The site on this DUF2325 domain-containing protein from Marispirochaeta posed a problem of mixed chemistry. Its largely helical surface placed acidic and polar side chains beside nonpolar ones, so a binder had to cover greasy patches without stripping water from polar groups and leaving them unpaired.

Target sequence: MKIVIAGGIKSMERQYKELSRQHGAKCTLFNRNVPDLAKRIRNANAVIVFTNEVSHKMASNCSKTCKKYSICIRRLSSSSMCKLEQALTEIVSNQKSA

Starting nanobody (VHH): QVQLVESGGGLVQTGDSLRLSCAASGRTSSIRAVGWFRQAPGKERELVAAIHLRFDITYYADFAKGRFTISRDNAKNMLYLRMSSLKPEDTAVYYCAALARPGPIIREEMYDYWGQGTQVTVSS

The predicted pose of the binder on its target:
Amino acid sequence: MKIVIAGGIKSMERQYKELSRQHGAKCTLFNRNVPDLAKRIRNANAVIVFTNEVSHKMASNCSKTCKKYSICIRRLSSSSMCKLEQALTEIVSNQKSA
Amino acid sequence: QVQLVESGGGLVQTGDSLRLSCAASGRTSSIRAVGWFRQAPGKERELVAAIHLRFDITYYADFAKGRFTISRDNAKNMLYLRMSSLKPEDTAVYYCAALARPGPIIREEMYDYWGQGTQVTVSS
């Protein structure tokens, strides 16, 4: 399962990836609104947005792209590991995966 | 360590309801999620329903949706599975299981503590 994380702290990338791996997911972290973001979202199973850590433009790009391609999106107001764990648990429980 | 004891199984007829109970004891504060699994004769064990105790996130297998409800009583360390509209294909040994580490609540390999099971038999 592939996920895109928009926002977060770059120094925490290892922790985000490890928690994702524990839930059977590979994550890609984006902390800027770059051209390749929409392509990565298109190929993802889900997107997690840390809304307090991205620009309004970046959050809007994520939302519009997810709506266009029917990609699951979760918006979190905090980048705490507890909030990420909750989001991962929800996403994985709603997916048809082995 | 955590100990789990199921109860409430038995012989019932098609269309009946039945409530399974699971009593947890030991280091219950370490439990992050609980799942109900079942194994019919000659089949692999399969997840029926699960609940994450901190986040209240639930999962139900497709065959359970609309018929089964997982619930809990944290004060009593009790977990429940209420089964309604029972069918002969629901005949199985039902197991309570507990997960005590971070990870997906839908994956059987994440569950380290298991009860001995309770038989549910649904006659036509």
């Amino acid at each position: 399962m592939k996920i895109v994380i928009a926002g977060g702290i770059k120094s925490m990338e290892r922790q985000y990836k490890e928690l994702s791996r524990q839930h059977g997911a590979k994550c890609t972290l984006f902390n800027r609104n770059v051209p390749d973001l929409a392509k990565r979202i298109r190929n993802a199973n889900a997107v997690i947005v840390f809304t307090n850590e991205v620009s309004h433009k970046m959050a809007s790009n994520c939302s519009k792209t997810c709506k266009k391609y029917s990609i699951c999106i979760r918006r979190l107001s905090s980048s705490s590991m507890c909030k990420l764990e909750q989001a991962l648990t929800e996403i994985v429980s709603n997916q048809k995966s082995a | 360590q955590v100990q789990l004891v199921e109860s409430g199984g038995g012989l019932v007829q098609t269309g009946d309801s039945l409530r399974l109970s699971c009593a947890a004891s030991g280091r219950t504060s370490s439990i992050r999620a609980v799942g109900w699994f079942r194994q019919a004769p000659g089949k692999e064990r399969e997840l029926v329903a699960a609940i994450h105790l901190r986040f209240d996130i639930t999962y139900y297998a497709d065959f359970a949706k609309g018929r089964f409800t997982i619930s809990r009583d944290n004060a009593k360390n009790m977990l429940y599975l209420r089964m309604s509209s029972l069918k002969p294909e629901d005949t199985a040994v039902y197991y309570c299981a507990a997960l005590a580490r971070p990870g997906p609540i839908i994956r059987e390999e994440m569950y380290d503590y298991w009860g001995q099971g309770t038989q549910v038999t649904v006659s036509s």

All structures and effects on binding were computed rather than measured, resting on how a predictive model judged the interface. Residues were numbered sequentially along each chain, not by an antibody scheme, and every substitution was in the binder.

## Mutant 1: Y59W, G103K, I106E

In CDR2, Y59 grazed target S93. In CDR3, G103 brushed target Q22 and H23, and I106 lay against target V92 and S93. Relative to the starting design, the substitutions made a far poorer predicted binder, with no reliable pose. Placing a charge against valine may have been costly, though I106E was not tested alone.

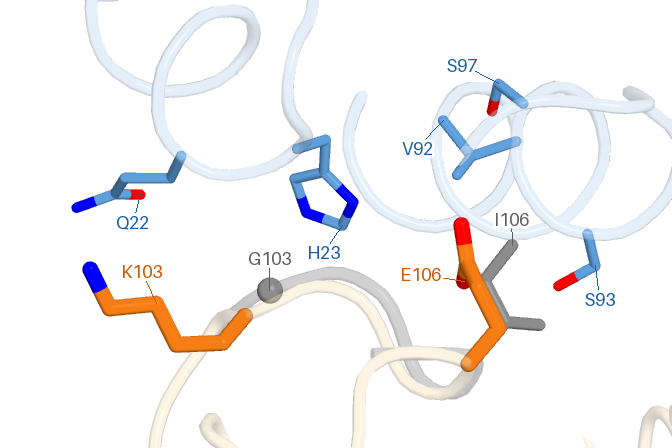
I106E and G103K are laid onto the earlier pose near target Q22, H23, V92 and S93, with old side chains gray, new ones orange and target residues blue. In every panel, a dashed line is a polar contact in that particular model; the discussion ignores those that don't recur across predictions.

## Mutant 2: F55Y, P104A

F55 in CDR2 rested on target C82, E85 and Q86, and P104 in CDR3 on target H23. The pair was predicted to reduce affinity, so the starting design remained the running best. The pose was too uncertain to show why.

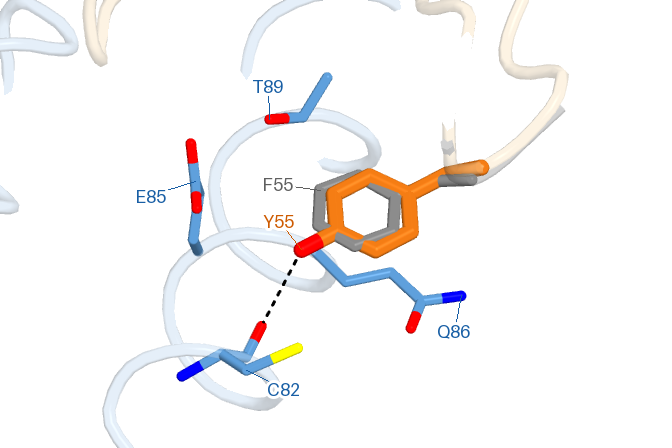
F55Y is shown with target C82, E85, Q86 and T89.

## Mutant 3: F55Y, P102F, P104A

The same pair was joined by P102F in CDR3, where proline had only skimmed target Q22 and E85. With all three made, binding was expected to be better, and this became the running best.

The pose shifted, and F102 packed against target L19, M81, C82 and E85. Y55 hydrogen-bonded to target E85 and the C82 backbone, and the A104 backbone to target Q22. Elsewhere, H52 bonded to target E85, the T58 backbone bonded to target S93, Y59 settled on target V92, and I106 left target S93. Only P102F separated this mutant from the previous one, so it earned the credit in this background, probably by covering a nonpolar patch beyond proline's reach.

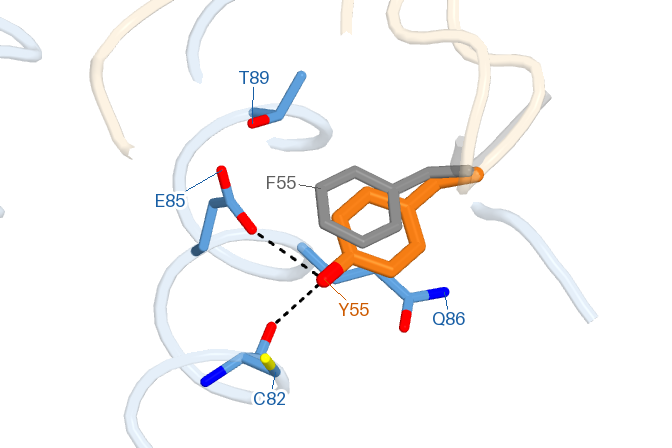
F55Y appears beside target C82, E85, Q86 and T89.

## Mutant 4: Y59S, M110H

Y59 leaned on target V92, while M110 in CDR3 scarcely reached target Q22. Relative to the running best, the pair made a poorer predicted binder. S59 hydrogen-bonded to the target S93 backbone, but the pose moved: T58 lost its bond to target S93, and F102 slipped off target M81 and C82. The new bond apparently did not repay those losses.

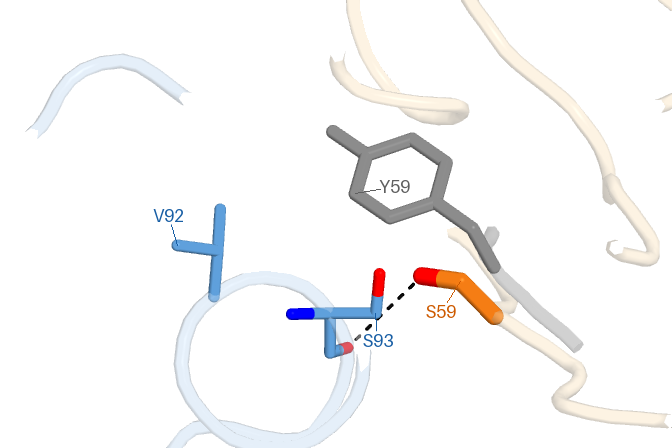
Y59S is shown with target V92 and S93.

## Mutant 5: H52Y, Y55T, A104H

H52 and Y55 in CDR2 both hydrogen-bonded to target E85, and A104 sat against target Q22 and H23. The set was predicted to reduce affinity sharply, and no dependable pose emerged. Disrupted bonds or crowding at position 104 could each have contributed.

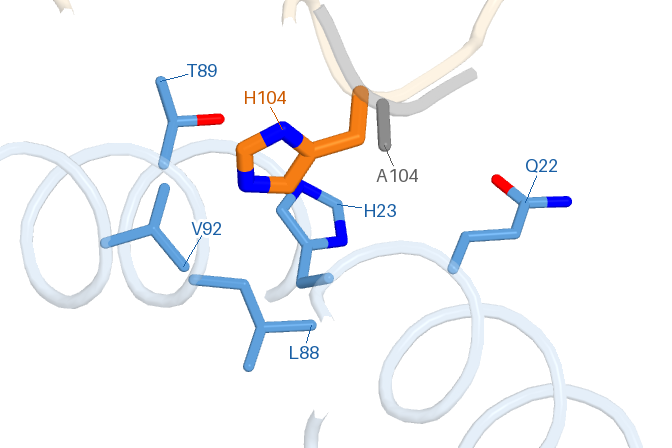
A104H is laid onto the earlier pose near target Q22, H23, L88, T89 and V92.

## Mutant 6: I31L

I31 in CDR1 had no lasting contact with the target. With leucine there, binding was expected to be better, and I31L was carried forward. L31 also stayed off the target, while Y55 lost its bond and packing with target E85. The contacts did not explain the gain.

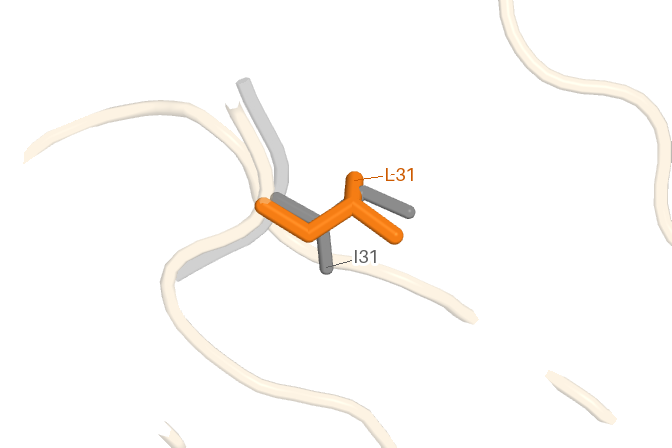
I31L is shown with no target residue close enough to draw.

## Mutant 7: I57V

I57 in CDR2 nestled against target T89, E90 and Q95. Relative to the running best, valine made a far poorer predicted binder that could not be placed reliably. Valine keeps the branching but is one carbon shorter, which suggested that isoleucine's full reach mattered.

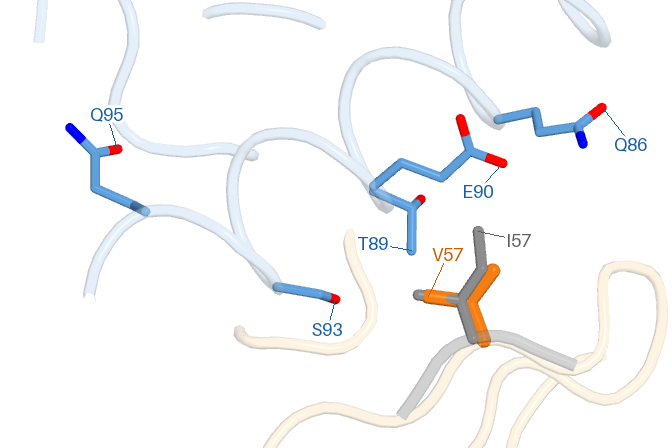
I57V is shown with target T89, E90 and Q95.

## Mutant 8: R32K, D56A, T58H

R32 in CDR1 formed a salt bridge with target E85. In CDR2, D56 had no steady partner, and the T58 backbone bonded to target Q95. Together the substitutions were predicted to reduce affinity.

K32 and A56 held no stable contact, and H58 only brushed target S93. H52 stopped packing on target E85, and Y55 lost its bond to target C82. New contacts from binder Y59, D62 and K65 to target S93, S97 and Q95, respectively, did not compensate. The lost salt bridge was a plausible cause, since lysine lacks arginine's reach and broad, flat charged group.

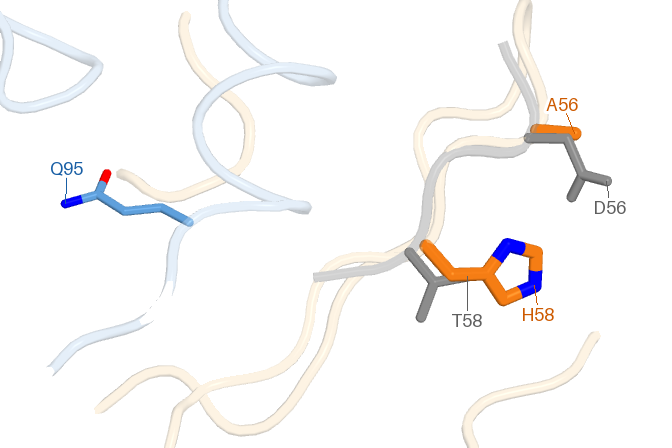
T58H and D56A are shown with target Q95.

## Mutant 9: I57E, I106V

I57 met target T89, E90 and Q95, and I106 now lay on target H23. With both replaced, binding was expected to be far poorer, and no settled pose was found. Repulsion between E57 and target E90 was one possibility, lost nonpolar packing another.

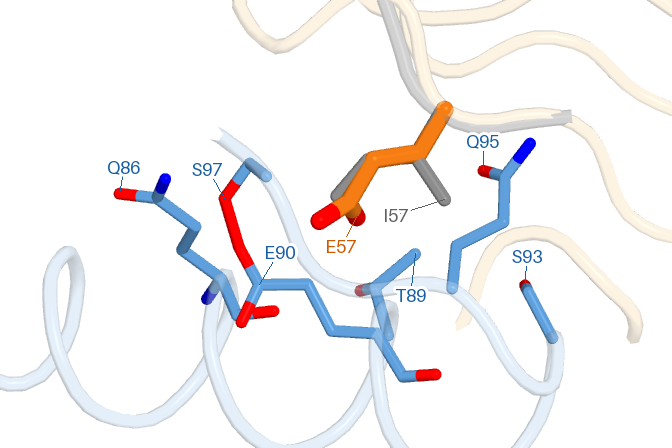
I57E is laid onto the earlier pose near target T89, E90 and Q95.

## Mutant 10: F102Y

F102 covered target L19, M81, C82 and E85. Relative to the running best, tyrosine made a far poorer predicted binder, without a trustworthy pose. The only addition was a hydroxyl, which probably lacked room or a suitable partner in this mostly nonpolar patch.

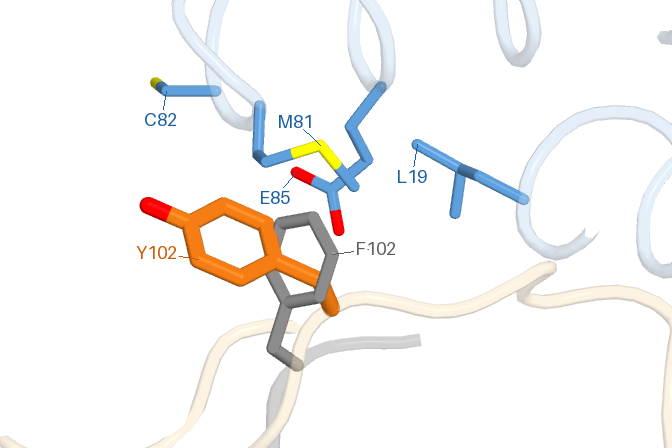
F102Y is shown with target L19, M81, C82 and E85.

## Mutant 11: I57R

Arginine replaced the isoleucine lying against target T89, E90 and Q95. It was predicted to reduce affinity greatly and left the pose unresolved. Although target E90 offered an opposite charge, the position seemed to depend on a compact nonpolar fit.

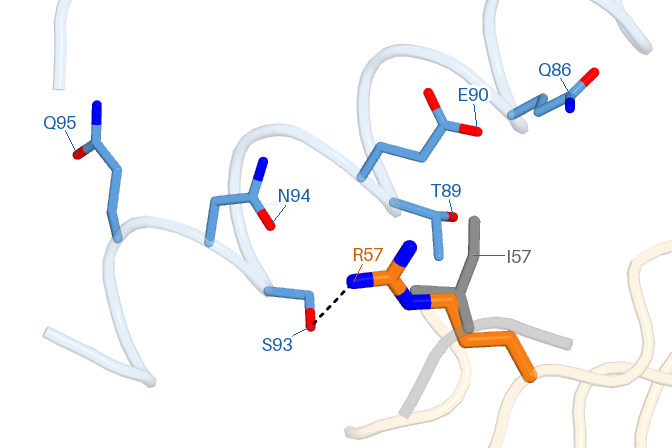
I57R appears beside target T89, E90 and Q95.

## Mutant 12: R107L

R107 in CDR3 rested on target Q22. With leucine there, binding was expected to be better, and this became the running best. L107 kept that contact, while Y55 lost its bond to the target C82 backbone. Leucine may have offered similar packing with less flexibility, or removed repulsion from nearby target R21.

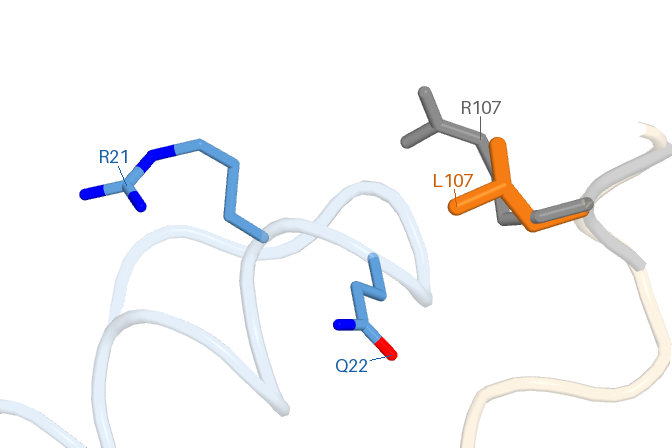
R107L is shown with target R21 and Q22.

## Mutant 13: I57L, Y59I

I57 pressed on target T89 and E90, and Y59 on target V92. Relative to the running best, the pair made a far poorer predicted binder, with no convincing pose. Both replacements were nonpolar, so shape probably mattered at one or both positions.

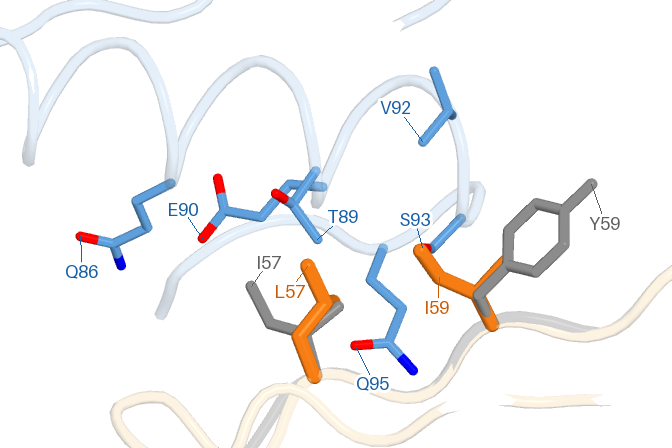
I57L and Y59I are laid onto the earlier pose near target T89, E90 and V92.

## Mutant 14: D56N, Y59W, G103P

D56 grazed target Q95, Y59 lay on target V92, and G103 skimmed target Q22 and E85. The set was predicted to reduce affinity severely, and its placement was uncertain. Tryptophan may have been too bulky, or proline may have barred a CDR3 conformation open to glycine.

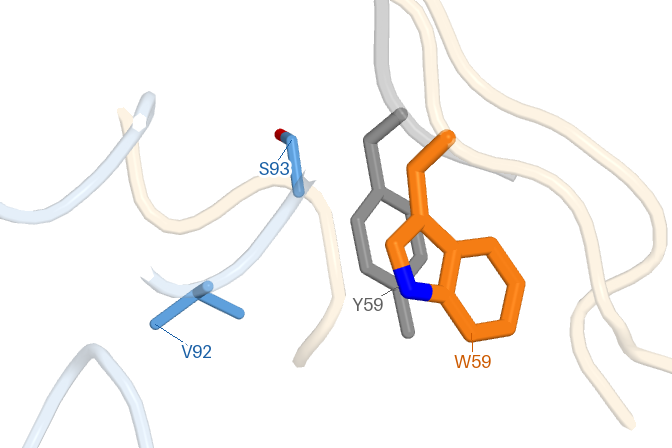
Y59W is shown with target V92 and S93.

## Mutant 15: Y55L

By now Y55 packed only against target Q86. With leucine there, binding was expected to be far poorer, and no reliable pose remained. Since the tyrosine's hydrogen bonds to the target had already gone, its broad ring was the likelier loss.

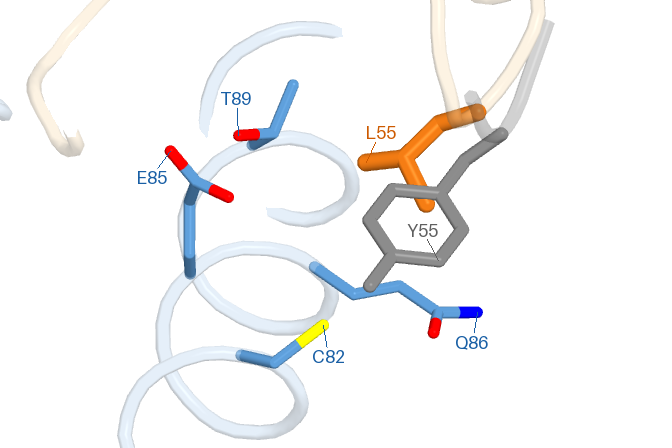
Y55L is shown with target C82, E85, Q86 and T89.

## Mutant 16: T58H, A104S

T58 hydrogen-bonded to target S93 and Q95. A104 touched target Q22 and H23, its backbone bonding to the former. Relative to the running best, the pair made a better predicted binder, and both were kept.

S104 retained alanine's contacts and added hydrogen bonds to target H23 and the Q22 backbone. H58 merely brushed target S93 and Q95, and H52 lost its packing on target E85. A small hydroxyl finding polar partners was the likelier benefit, though A104S was not isolated.

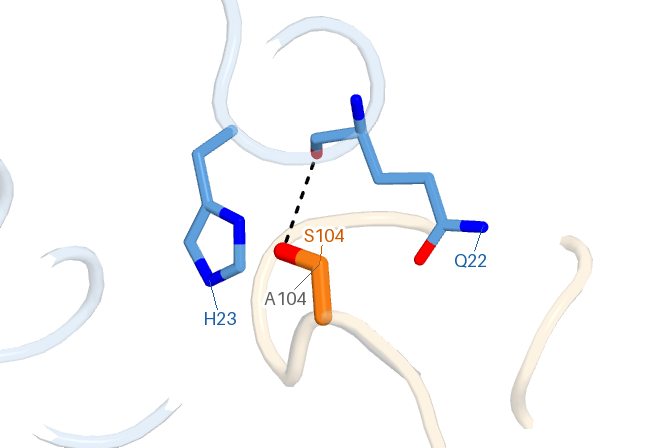
A104S is shown with target Q22 and H23.

## Mutant 17: Y55G, G103L, L107Y

Y55 lay on target Q86, G103 grazed target Q22 and E85, and L107 rested on target Q22. The substitutions were predicted to reduce affinity steeply and gave no firm pose. Removing the ring at position 55 or adding bulk to CDR3 could have been responsible.

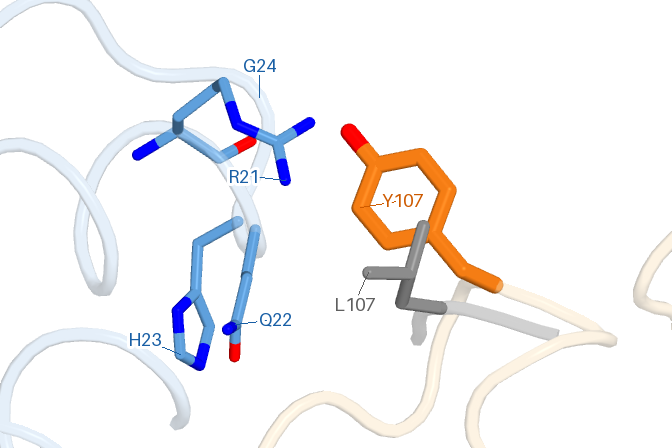
L107Y is laid onto the earlier pose near target R21, Q22, H23 and G24.

## Mutant 18: I57D, L107P

I57 contacted target T89, E90 and Q95, and L107 target Q22. With both replaced, binding was expected to be far poorer, and the pose was undefined. Aspartate probably sacrificed packing while bringing like charge near target E90, and proline may have distorted CDR3.

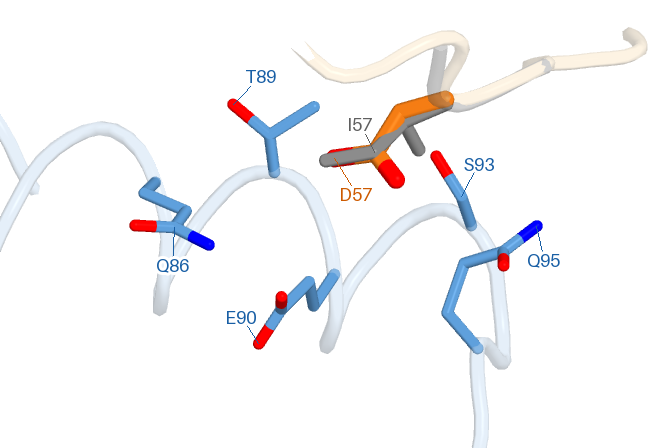
I57D is laid onto the earlier pose near target T89, E90 and Q95.

## The final design

Mutant 16 was the overall best, differing from the start by I31L, F55Y, T58H, P102F, P104S and R107L. It was predicted to bind far better than the starting design, with a confidently modelled interface.

Final sequence: QVQLVESGGGLVQTGDSLRLSCAASGRTSSLRAVGWFRQAPGKERELVAAIHLRYDIHYYADFAKGRFTISRDNAKNMLYLRMSSLKPEDTAVYYCAALARFGSIILEEMYDYWGQGTQVTVSS

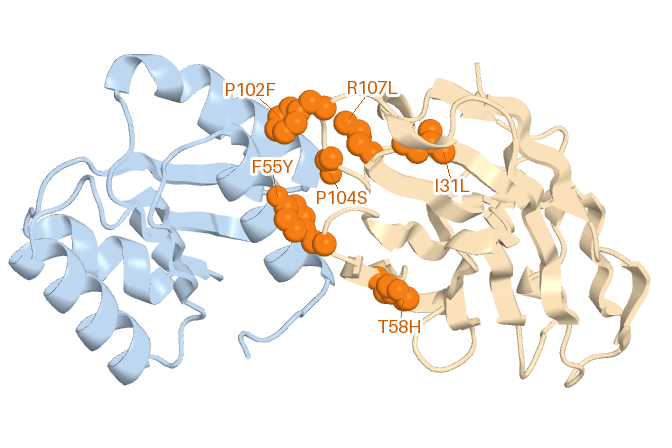
The whole final complex is shown with the target pale blue, the binder pale orange and side chains that differ from the start as orange spheres.

## What the predictions favored

In CDR3, the predictions favored phenylalanine at 102 against target L19, M81, C82 and E85, a small hydrogen-bonding residue at 104 beside target Q22 and H23, and leucine over arginine at 107. Binder I105 added packing on target T89, and I106 on target H23 and V92.

In CDR2, they favored an aromatic ring at 55 over target Q86 and isoleucine at 57 against target T89, E90 and Q95. Combined substitutions gave less direct support for keeping Y59 on target V92, R32 and H52 as polar partners of target E85, and glycine at 103.

The clearest things to avoid were a hydroxyl on the ring at 102, leucine in place of the ring at 55, and a shorter or charged side chain at 57. At these positions, even a conservative-looking substitution could carry a large predicted cost.